# Side-chain swaps in an antibody against an Actinomadura tail assembly chaperone

The target was a tail assembly chaperone from Actinomadura, possibly a single domain of it.

Target sequence: MATLSFADLKAKAEQAEKEMGLSFIAKDGKELLLRPLLHLSKTELKNALAHVSVIENDDNDFETRLEAVDQMLVVAADRKDAMRKSLADLPTDARMEIFKAWMEAAQGPEASDSTS

Starting antibody Fv, each chain numbered sequentially: VH: QVQLQQSDAELVKPGASVKISCKASGYNFTASFMHWAKQKPEQGLEWIGYIFVLEGRAKYNEKFKGKATLTADKSSSTAYMQLNSLTSEDSAVYFCKRWYLDHWGQGTTLTVSS VL: DIQMTQSPASLSVSVGETVTITCRASENISKFLAWYQQKQGKSPQLLVYAAYNLADGVPSRFSGSGSGTQYSLKINSLQSEDFGSYYCQHYDFFRFTFGGGTRLEIK

Predicted complex (target, then binder):
């Protein structure tokens, strides 16, 4: 008969996040994890999806959509203040590159795992 | 290894509809965006639109609104594009493509003949 | 929407020559530009992303450059396998815009 443990489930979820998330060395020189979209909490996922809607809306100007990108990255980060401070000090193309790498990591862990 | 396998070439009559499929493997299809593009030899590549699979929400290039309908089936990891009211102008190769820069399907040739 | 104007539409060149293909955007695209190579009957293959970065496995004879509204793909010392079509692509968050393409033929 199986017994489920919150601690065991949490540890398994945290390991999966590391495997499928994006590791980022923040401005402070320390690592943070950008967690995969589907591993965010219910509230965090709702917030992230609201930002996707802002980005998709062509009526929003470029700066509004780029701010939503920043907010998605902050939502995903396990060290949010470190992420926020890093983004504040980066130009547009660098911020977009982090976003694209994060979205690609969330989409491809099975492909990287199958490398011989 | 990301793979996008598209359905076979189609030969159809004007006025008909067609549904092209793109089966994805090797990545998390549900958390992804799937794009579609049209290619005629002399016109190059045209972006049709995308579907955000998680939300089932599609966005279109204005030129293709009413012509194309994008859907996805999470359980089979398959994206679909339906093209309606076909004319000879719809004869082209159609590609599915993952959101980010690489990973294209092999293309599906559509021929609309009178 | 942003429009991409690619030139030339076609080129006939010899192996060993240097080729430059250009892509002009209707507004500043902030280096969010990719280049693709497409062989006849095949799907496009990524060559360059973010205006400058070579994709994995792409020979160093390919290079991208540009900023703002003007971008270029350069092929040094053209090889026989480089024939085909080349496309620029602007990628804006979740939307794409392709250039009209350049067909590169051997002279």
């Amino acid at each position: 008969m199986a017994t489920l443990s919150f601690a065991d489930l949490k540890a398994k979820a945290e390991q999966a996040e590391k495997e499928m998330g994006l590791s980022f060395i923040a401005k402070d020189g320390k690592e943070l994890l950008l967690r995969p979209l589907l591993h965010l909490s219910k509230t965090e996922l709702k917030n992230a999806l609201a930002h996707v809607s802002v980005i998709e809306n062509d009526d929003n100007d470029f700066e509004t959509r780029l701010e939503a990108v920043d907010q998605m990255l902050v939502v995903a980060a396990d060290r949010k203040d470190a992420m926020r401070k890093s983004l504040a000090d980066l130009p547009t193309d660098a911020r977009m590159e982090i976003f694209k790498a994060w979205m690609e990591a969330a989409q491809g862990p099975e492909a990287s795992d199958s490398t011989s | 290894q990301v793979q996008l396998q598209q359905s076979d070439a189609e030969l159809v009559k004007p006025g008909a509809s067609v549904k092209i499929s793109c089966k994805a493997s090797g990545y998390n299809f549900t958390a992804s965006f799937m794009h579609w593009a049209k290619q005629k030899p002399e016109q190059g590549l045209e972006w049709i639109g995308y579907i955000f699979v998680l939300e089932g929400r599609a966005k279109y290039n204005e030129k293709f609104k009413g012509k194309a309908t994008l859907t996805a089936d999470k359980s089979s990891s398959t994206a679909y594009m339906q093209l309606n009211s076909l004319t000879s102008e719809d004869s082209a190769v159609y590609f599915c493509k993952r959101w980010y820069l690489d990973h294209w399907g092999q293309g599906t040739t559509l021929t609309v003949s009178s | 929407d942003i429009q991409m104007t690619q030139s030339p539409a076609s080129l006939s060149v010899s192996v060993g020559e240097t080729v430059t293909i250009t892509c002009r955007a209707s507004e500043n695209i902030s280096k969010f530009l990719a280049w693709y190579q497409q062989k006849q009957g095949k799907s496009p293959q990524l060559l360059v992303y973010a205006a400058y970065n070579l994709a994995d496995g792409v020979p160093s004879r390919f290079s991208g450059s540009g900023s703002g509204t003007q971008y270029s793909l350069k092929i040094n010392s053209l090889q026989s396998e480089d024939f085909g079509s080349y496309y620029c692509q602007h990628y804006d968050f979740f939307r794409f815009t392709f250039g009209g393409g350049t067909r590169l033929e051997i002279k």

All structures and binding effects below were computed rather than measured, and are best read as plausible estimates.

## Round 1

Heavy N28M, in CDR-H1, replaced an asparagine that touched target Q107 and shared a backbone hydrogen bond with it. Light F32Q, in CDR-L1, replaced a ring lying against target F62, T92, D93 and M96. Predicted affinity was higher, and this variant became the baseline. The methionine reached target M20, L38 and A106, while the glutamine kept M96 and hydrogen-bonded to K100. Either the new hydrophobic contacts or the polar bond could explain the gain.

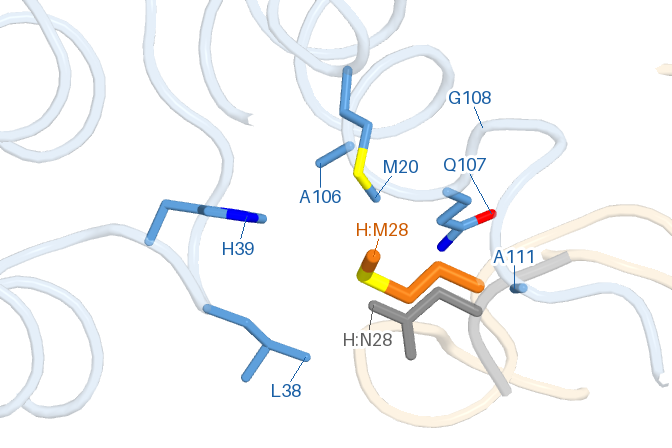
Heavy N28M near target M20, L38, A106 and Q107, with the old side chain gray, the new one orange and target residues blue. These views use one predicted model apiece and draw its polar contacts as dashes; the text goes by what most predictions agree on, which may be fewer bonds.

## Round 2

Heavy Y27S shortened a CDR-H1 residue that grazed target Q107 and G108. Light F94H altered a CDR-L3 ring resting on target I55, E56 and F99. The variant underperformed badly in silico and could not be placed reliably on the target. A polar histidine may have suited that largely hydrophobic patch poorly.

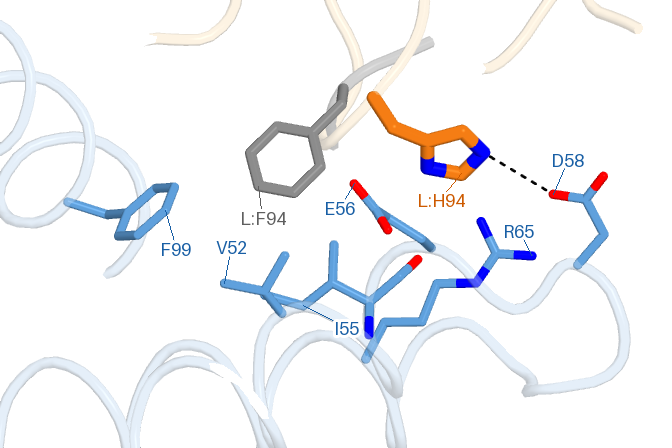
Light F94H beside target I55, E56 and F99.

## Round 3

Heavy E55V replaced a CDR-H2 glutamate touching target L49, and light F94V replaced the ring on target I55, E56 and F99. This was a poorer predicted binder. The pose moved, heavy V55 only brushed L49, and light V94 fell short of target F99. Together with round 2, this suggested that light 94 needed both size and hydrophobicity, although neither round isolated it.

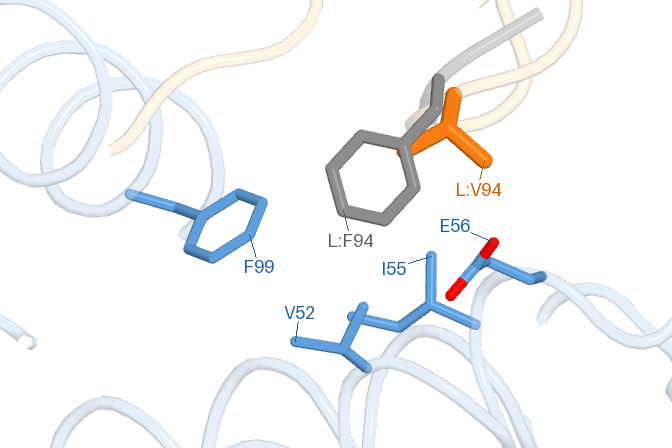
Light F94V with target V52, I55, E56 and F99.

## Round 4

Heavy A31V enlarged a CDR-H1 alanine touching target L38. Heavy Y100P replaced a CDR-H3 tyrosine lying on target K100 and E104. The predicted effect was positive, and both swaps entered the baseline. The valine added target Q107 and the proline added M103. Heavy R57 and W99 gained hydrogen bonds to target S53 and Q107, respectively, though light Q32 lost its bond to K100. Compact side chains, and perhaps a stiffer loop, may have fitted the target's helical surface more closely.

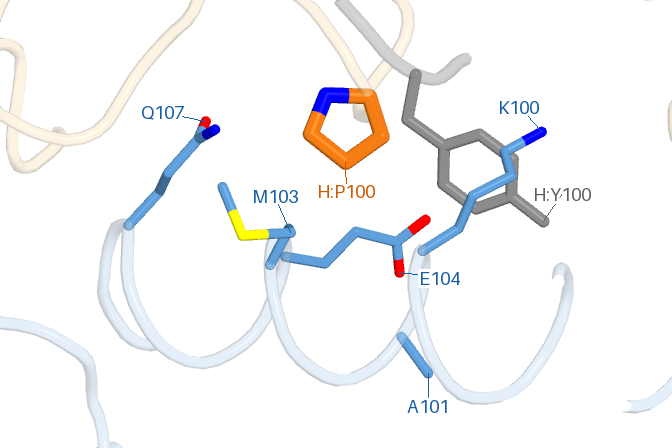
Heavy Y100P beside target K100, M103 and E104.

## Round 5

Heavy L101T changed a CDR-H3 leucine touching target E104, while light D92L removed a CDR-L3 salt bridge to target R65. Predicted affinity was essentially unchanged, and neither swap was kept. The threonine still touched E104, and the new leucine met target F62 and M96, possibly offsetting the lost charge pair.

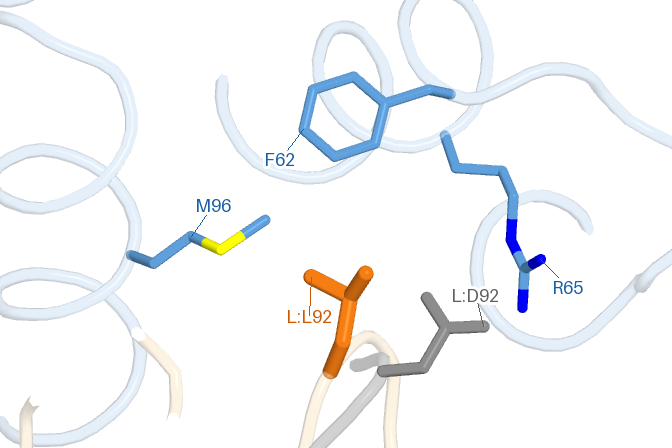
Light D92L among target F62, R65 and M96.

## Round 6

Both swaps lay in CDR-H2. Heavy Y50K replaced a tyrosine that contacted and hydrogen-bonded to target E56, and heavy L54W replaced a leucine against target L38 and L49. Predicted affinity was far lower, with no dependable pose. The tryptophan may have crowded the two leucines, or the flexible lysine may have substituted poorly for the ring despite its complementary charge.

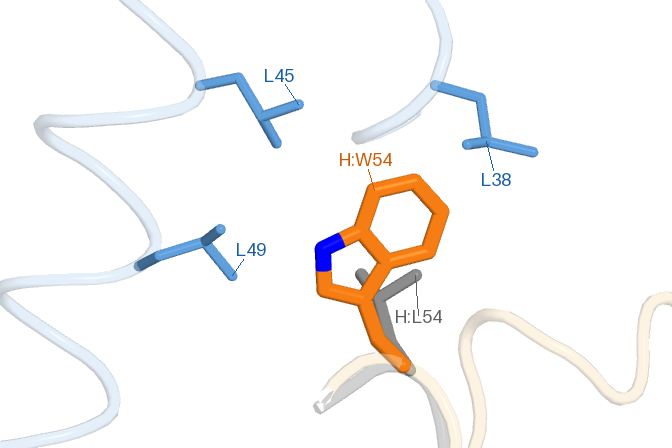
Heavy L54W near target L38, L45 and L49.

## Round 7

Heavy L54M again changed the leucine on target L38 and L49. Heavy W99A removed a CDR-H3 indole covering target F99, K100 and M103. The result was a much poorer predicted binder. The methionine kept both contacts and added target L37, whereas the alanine retained only the backbone hydrogen bond to Q107. Losing the tryptophan's broad surface was therefore the likelier cause.

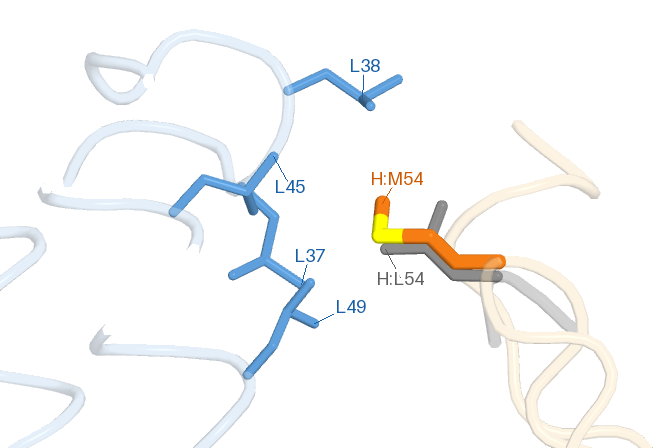
Heavy L54M with target L37, L38, L45 and L49.

## Round 8

Heavy V31W enlarged the valine on target L38 and Q107, and light Q32E put a charge on the residue touching target M96. The pair underperformed the baseline in silico. The tryptophan contacted target L37, L38 and L45, and the glutamate formed a salt bridge with K100. However, heavy L54, E55 and R57 each lost a contact, suggesting that the bulky ring had disturbed CDR-H2.

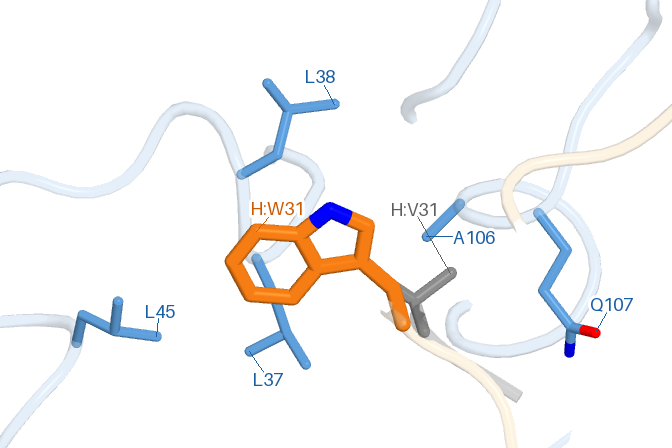
Heavy V31W near target L37, L38, L45 and Q107.

## Round 9

Heavy L101T, at the contact with target E104, was now paired with light F93A. This CDR-L3 phenylalanine had sat among target I55, F62, R65, L66, V69 and M96. The predicted effect was strongly negative. The binder shifted, and neither new residue held a lasting contact. Since heavy L101T had been tolerated in round 5, emptying this hydrophobic pocket was probably responsible.

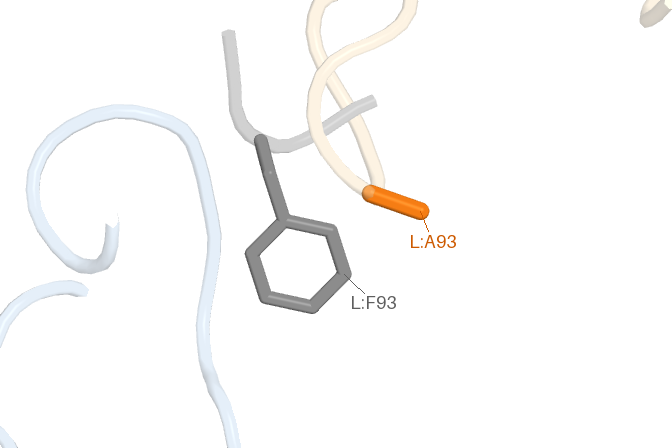
Light F93A, with the baseline binder superposed on the variant's pose.

## Round 10

In CDR-H2, heavy F52Y added a hydroxyl to a ring against target L49 and V52. Heavy R57T removed a hydrogen bond to target S53 and a salt bridge to E56. Predicted affinity was much lower, and the model settled on no convincing pose. A hydroxyl facing nonpolar residues, the loss of the arginine's polar bonds, or both could have been the cause.

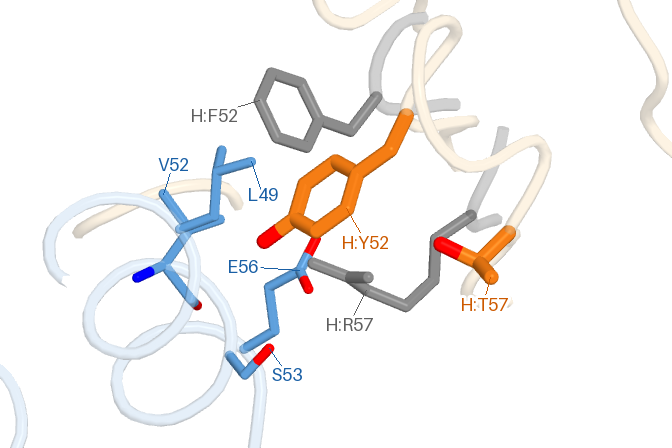
Heavy F52Y and R57T, superposed on the baseline's pose, with target L49, V52, S53 and E56.

## Round 11

Heavy F52I replaced the ring on target L49 and V52, and light F93I replaced the one in the pocket around target F62. The variant was a poorer predicted binder. Heavy I52 lost L49 and only skimmed V52 and E56, while light I93 kept all its pocket contacts except L66. Isoleucine preserved hydrophobicity but apparently lacked the reach of phenylalanine at one or both sites.

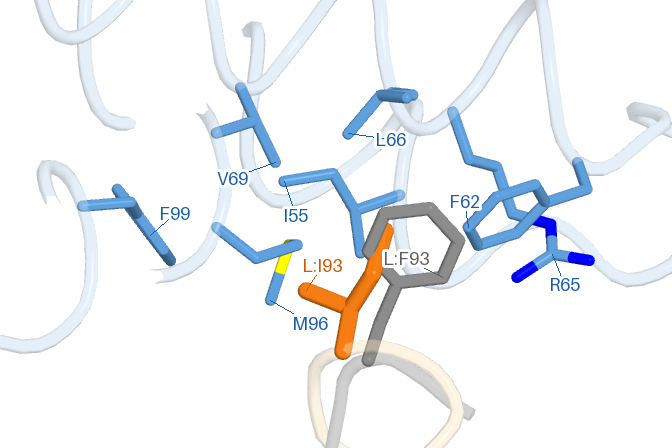
Light F93I among target I55, F62, R65, L66, V69 and M96.

## Round 12

Heavy Y27G removed a side chain that now rested on target Q107. Light Y52W replaced a CDR-L2 tyrosine hydrogen-bonded to target D93. The variant performed about as well as the baseline in silico and was not adopted. The glycine scarcely touched Q107 and the tryptophan made no stable contact, so both original interactions seemed dispensable.

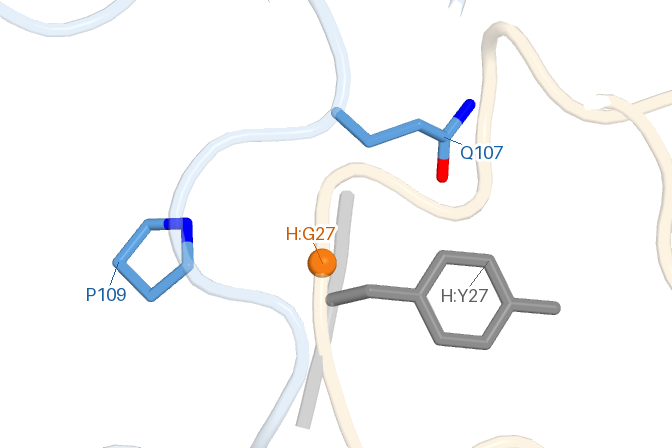
Heavy Y27G beside target Q107 and P109.

## Round 13

Heavy Y27L changed the same tyrosine on target Q107, while light R95S removed a CDR-L3 arginine salt-bridged to target D58. Predicted affinity was sharply lower. The pose changed and both new residues were out of steady contact. Because even glycine had been tolerated at heavy 27, loss of the arginine was the more plausible explanation.

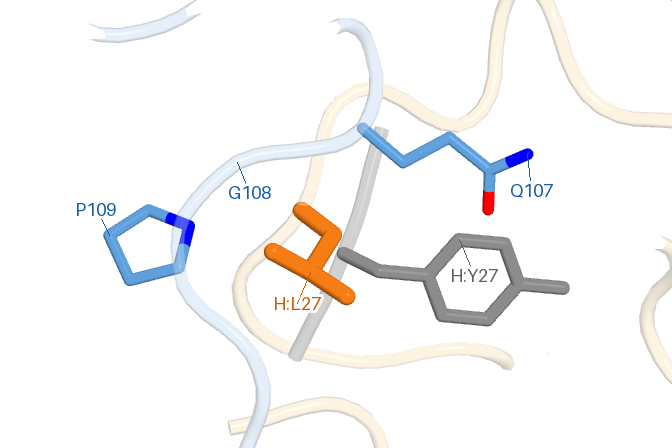
Heavy Y27L near target Q107, G108 and P109.

## Round 14

Light Y52W was combined with light D92V, replacing the partners of target D93 and R65, respectively. The predicted effect was neutral, and the baseline stayed. The tryptophan again found no regular partner, and the valine merely grazed target M96, suggesting that the R65 salt bridge contributed little. Heavy W99 also lost contact with target F99 and M103, so the contacts did not fully explain the neutral result.

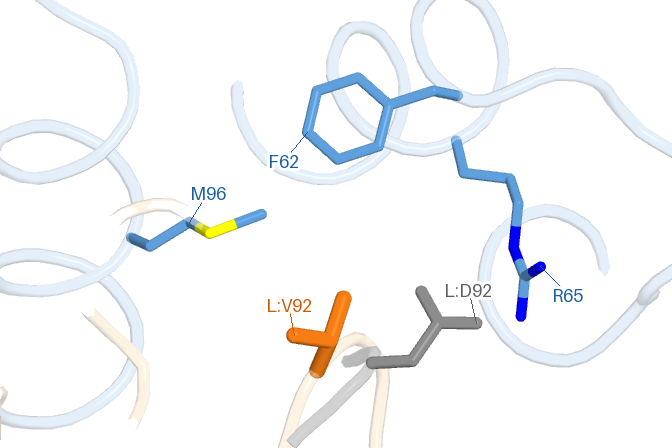
Light D92V with target F62, R65 and M96.

## Round 15

Light Y49E altered a framework residue with no consistent target contact, and light N53D altered a CDR-L2 residue just touching target E97. Predicted affinity hardly moved, so neither was carried forward. The glutamate formed a salt bridge with target K100, but the aspartate sat near the similarly charged E97. Attraction and repulsion may have cancelled.

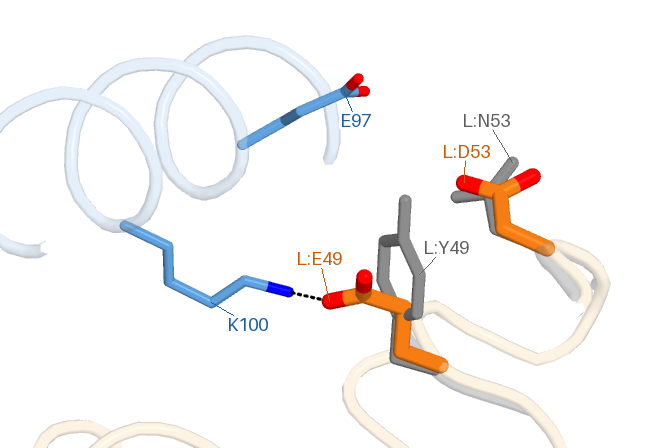
Light Y49E and N53D near target E97 and K100.

## Round 16

Light F93E introduced a charge at the residue filling the target's hydrophobic pocket, and light R95H replaced the partner of target D58. The variant underperformed severely in silico and yielded no trustworthy pose. Burying a carboxylate is costly, and a shorter, mostly neutral histidine probably could not sustain the salt bridge.

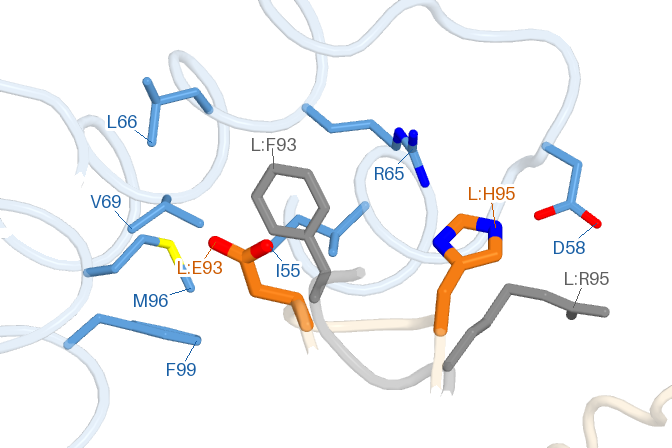
Light F93E and R95H, superposed on the baseline's pose, near target I55, D58, L66, V69 and M96.

## The final design and the target's preferences

The best design came from round 4 and carried heavy N28M, A31V and Y100P with light F32Q. Its interface was modelled with confidence, and its predicted affinity was far higher than that of the starting antibody.

Final sequence: VH: QVQLQQSDAELVKPGASVKISCKASGYMFTVSFMHWAKQKPEQGLEWIGYIFVLEGRAKYNEKFKGKATLTADKSSSTAYMQLNSLTSEDSAVYFCKRWPLDHWGQGTTLTVSS VL: DIQMTQSPASLSVSVGETVTITCRASENISKQLAWYQQKQGKSPQLLVYAAYNLADGVPSRFSGSGSGTQYSLKINSLQSEDFGSYYCQHYDFFRFTFGGGTRLEIK

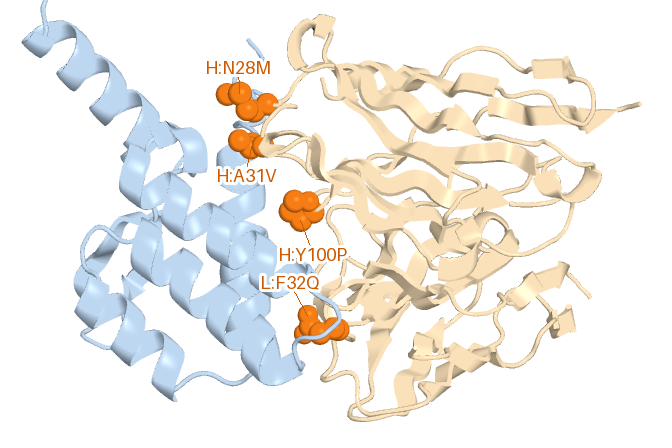
The final complex, with the target pale blue, the binder pale orange and side chains differing from the start as orange spheres.

Because all swaps came in pairs, preferences at single positions remained inferences. The predictions favored large aromatic side chains on the target's hydrophobic helical surfaces: light F93 in the pocket lined by I55, F62, L66, V69 and M96, light F94 against I55 and F99, heavy W99 over F99 and M103, and heavy F52 on L49 and V52. They also favored retaining light R95 opposite target D58, and heavy Y50 and R57 at target E56.

Around target M20, L38 and M103 to Q107, modest nonpolar residues such as heavy M28, V31, L54 and P100 were preferred, with glutamine at light 32 beside target M96. Heavy 27 and 101 and light 52 and 92 tolerated some changes without predicted gain. The predictions argued against shrinking the central aromatics or making them polar, removing either arginine, and placing tryptophan at heavy 31 or 54.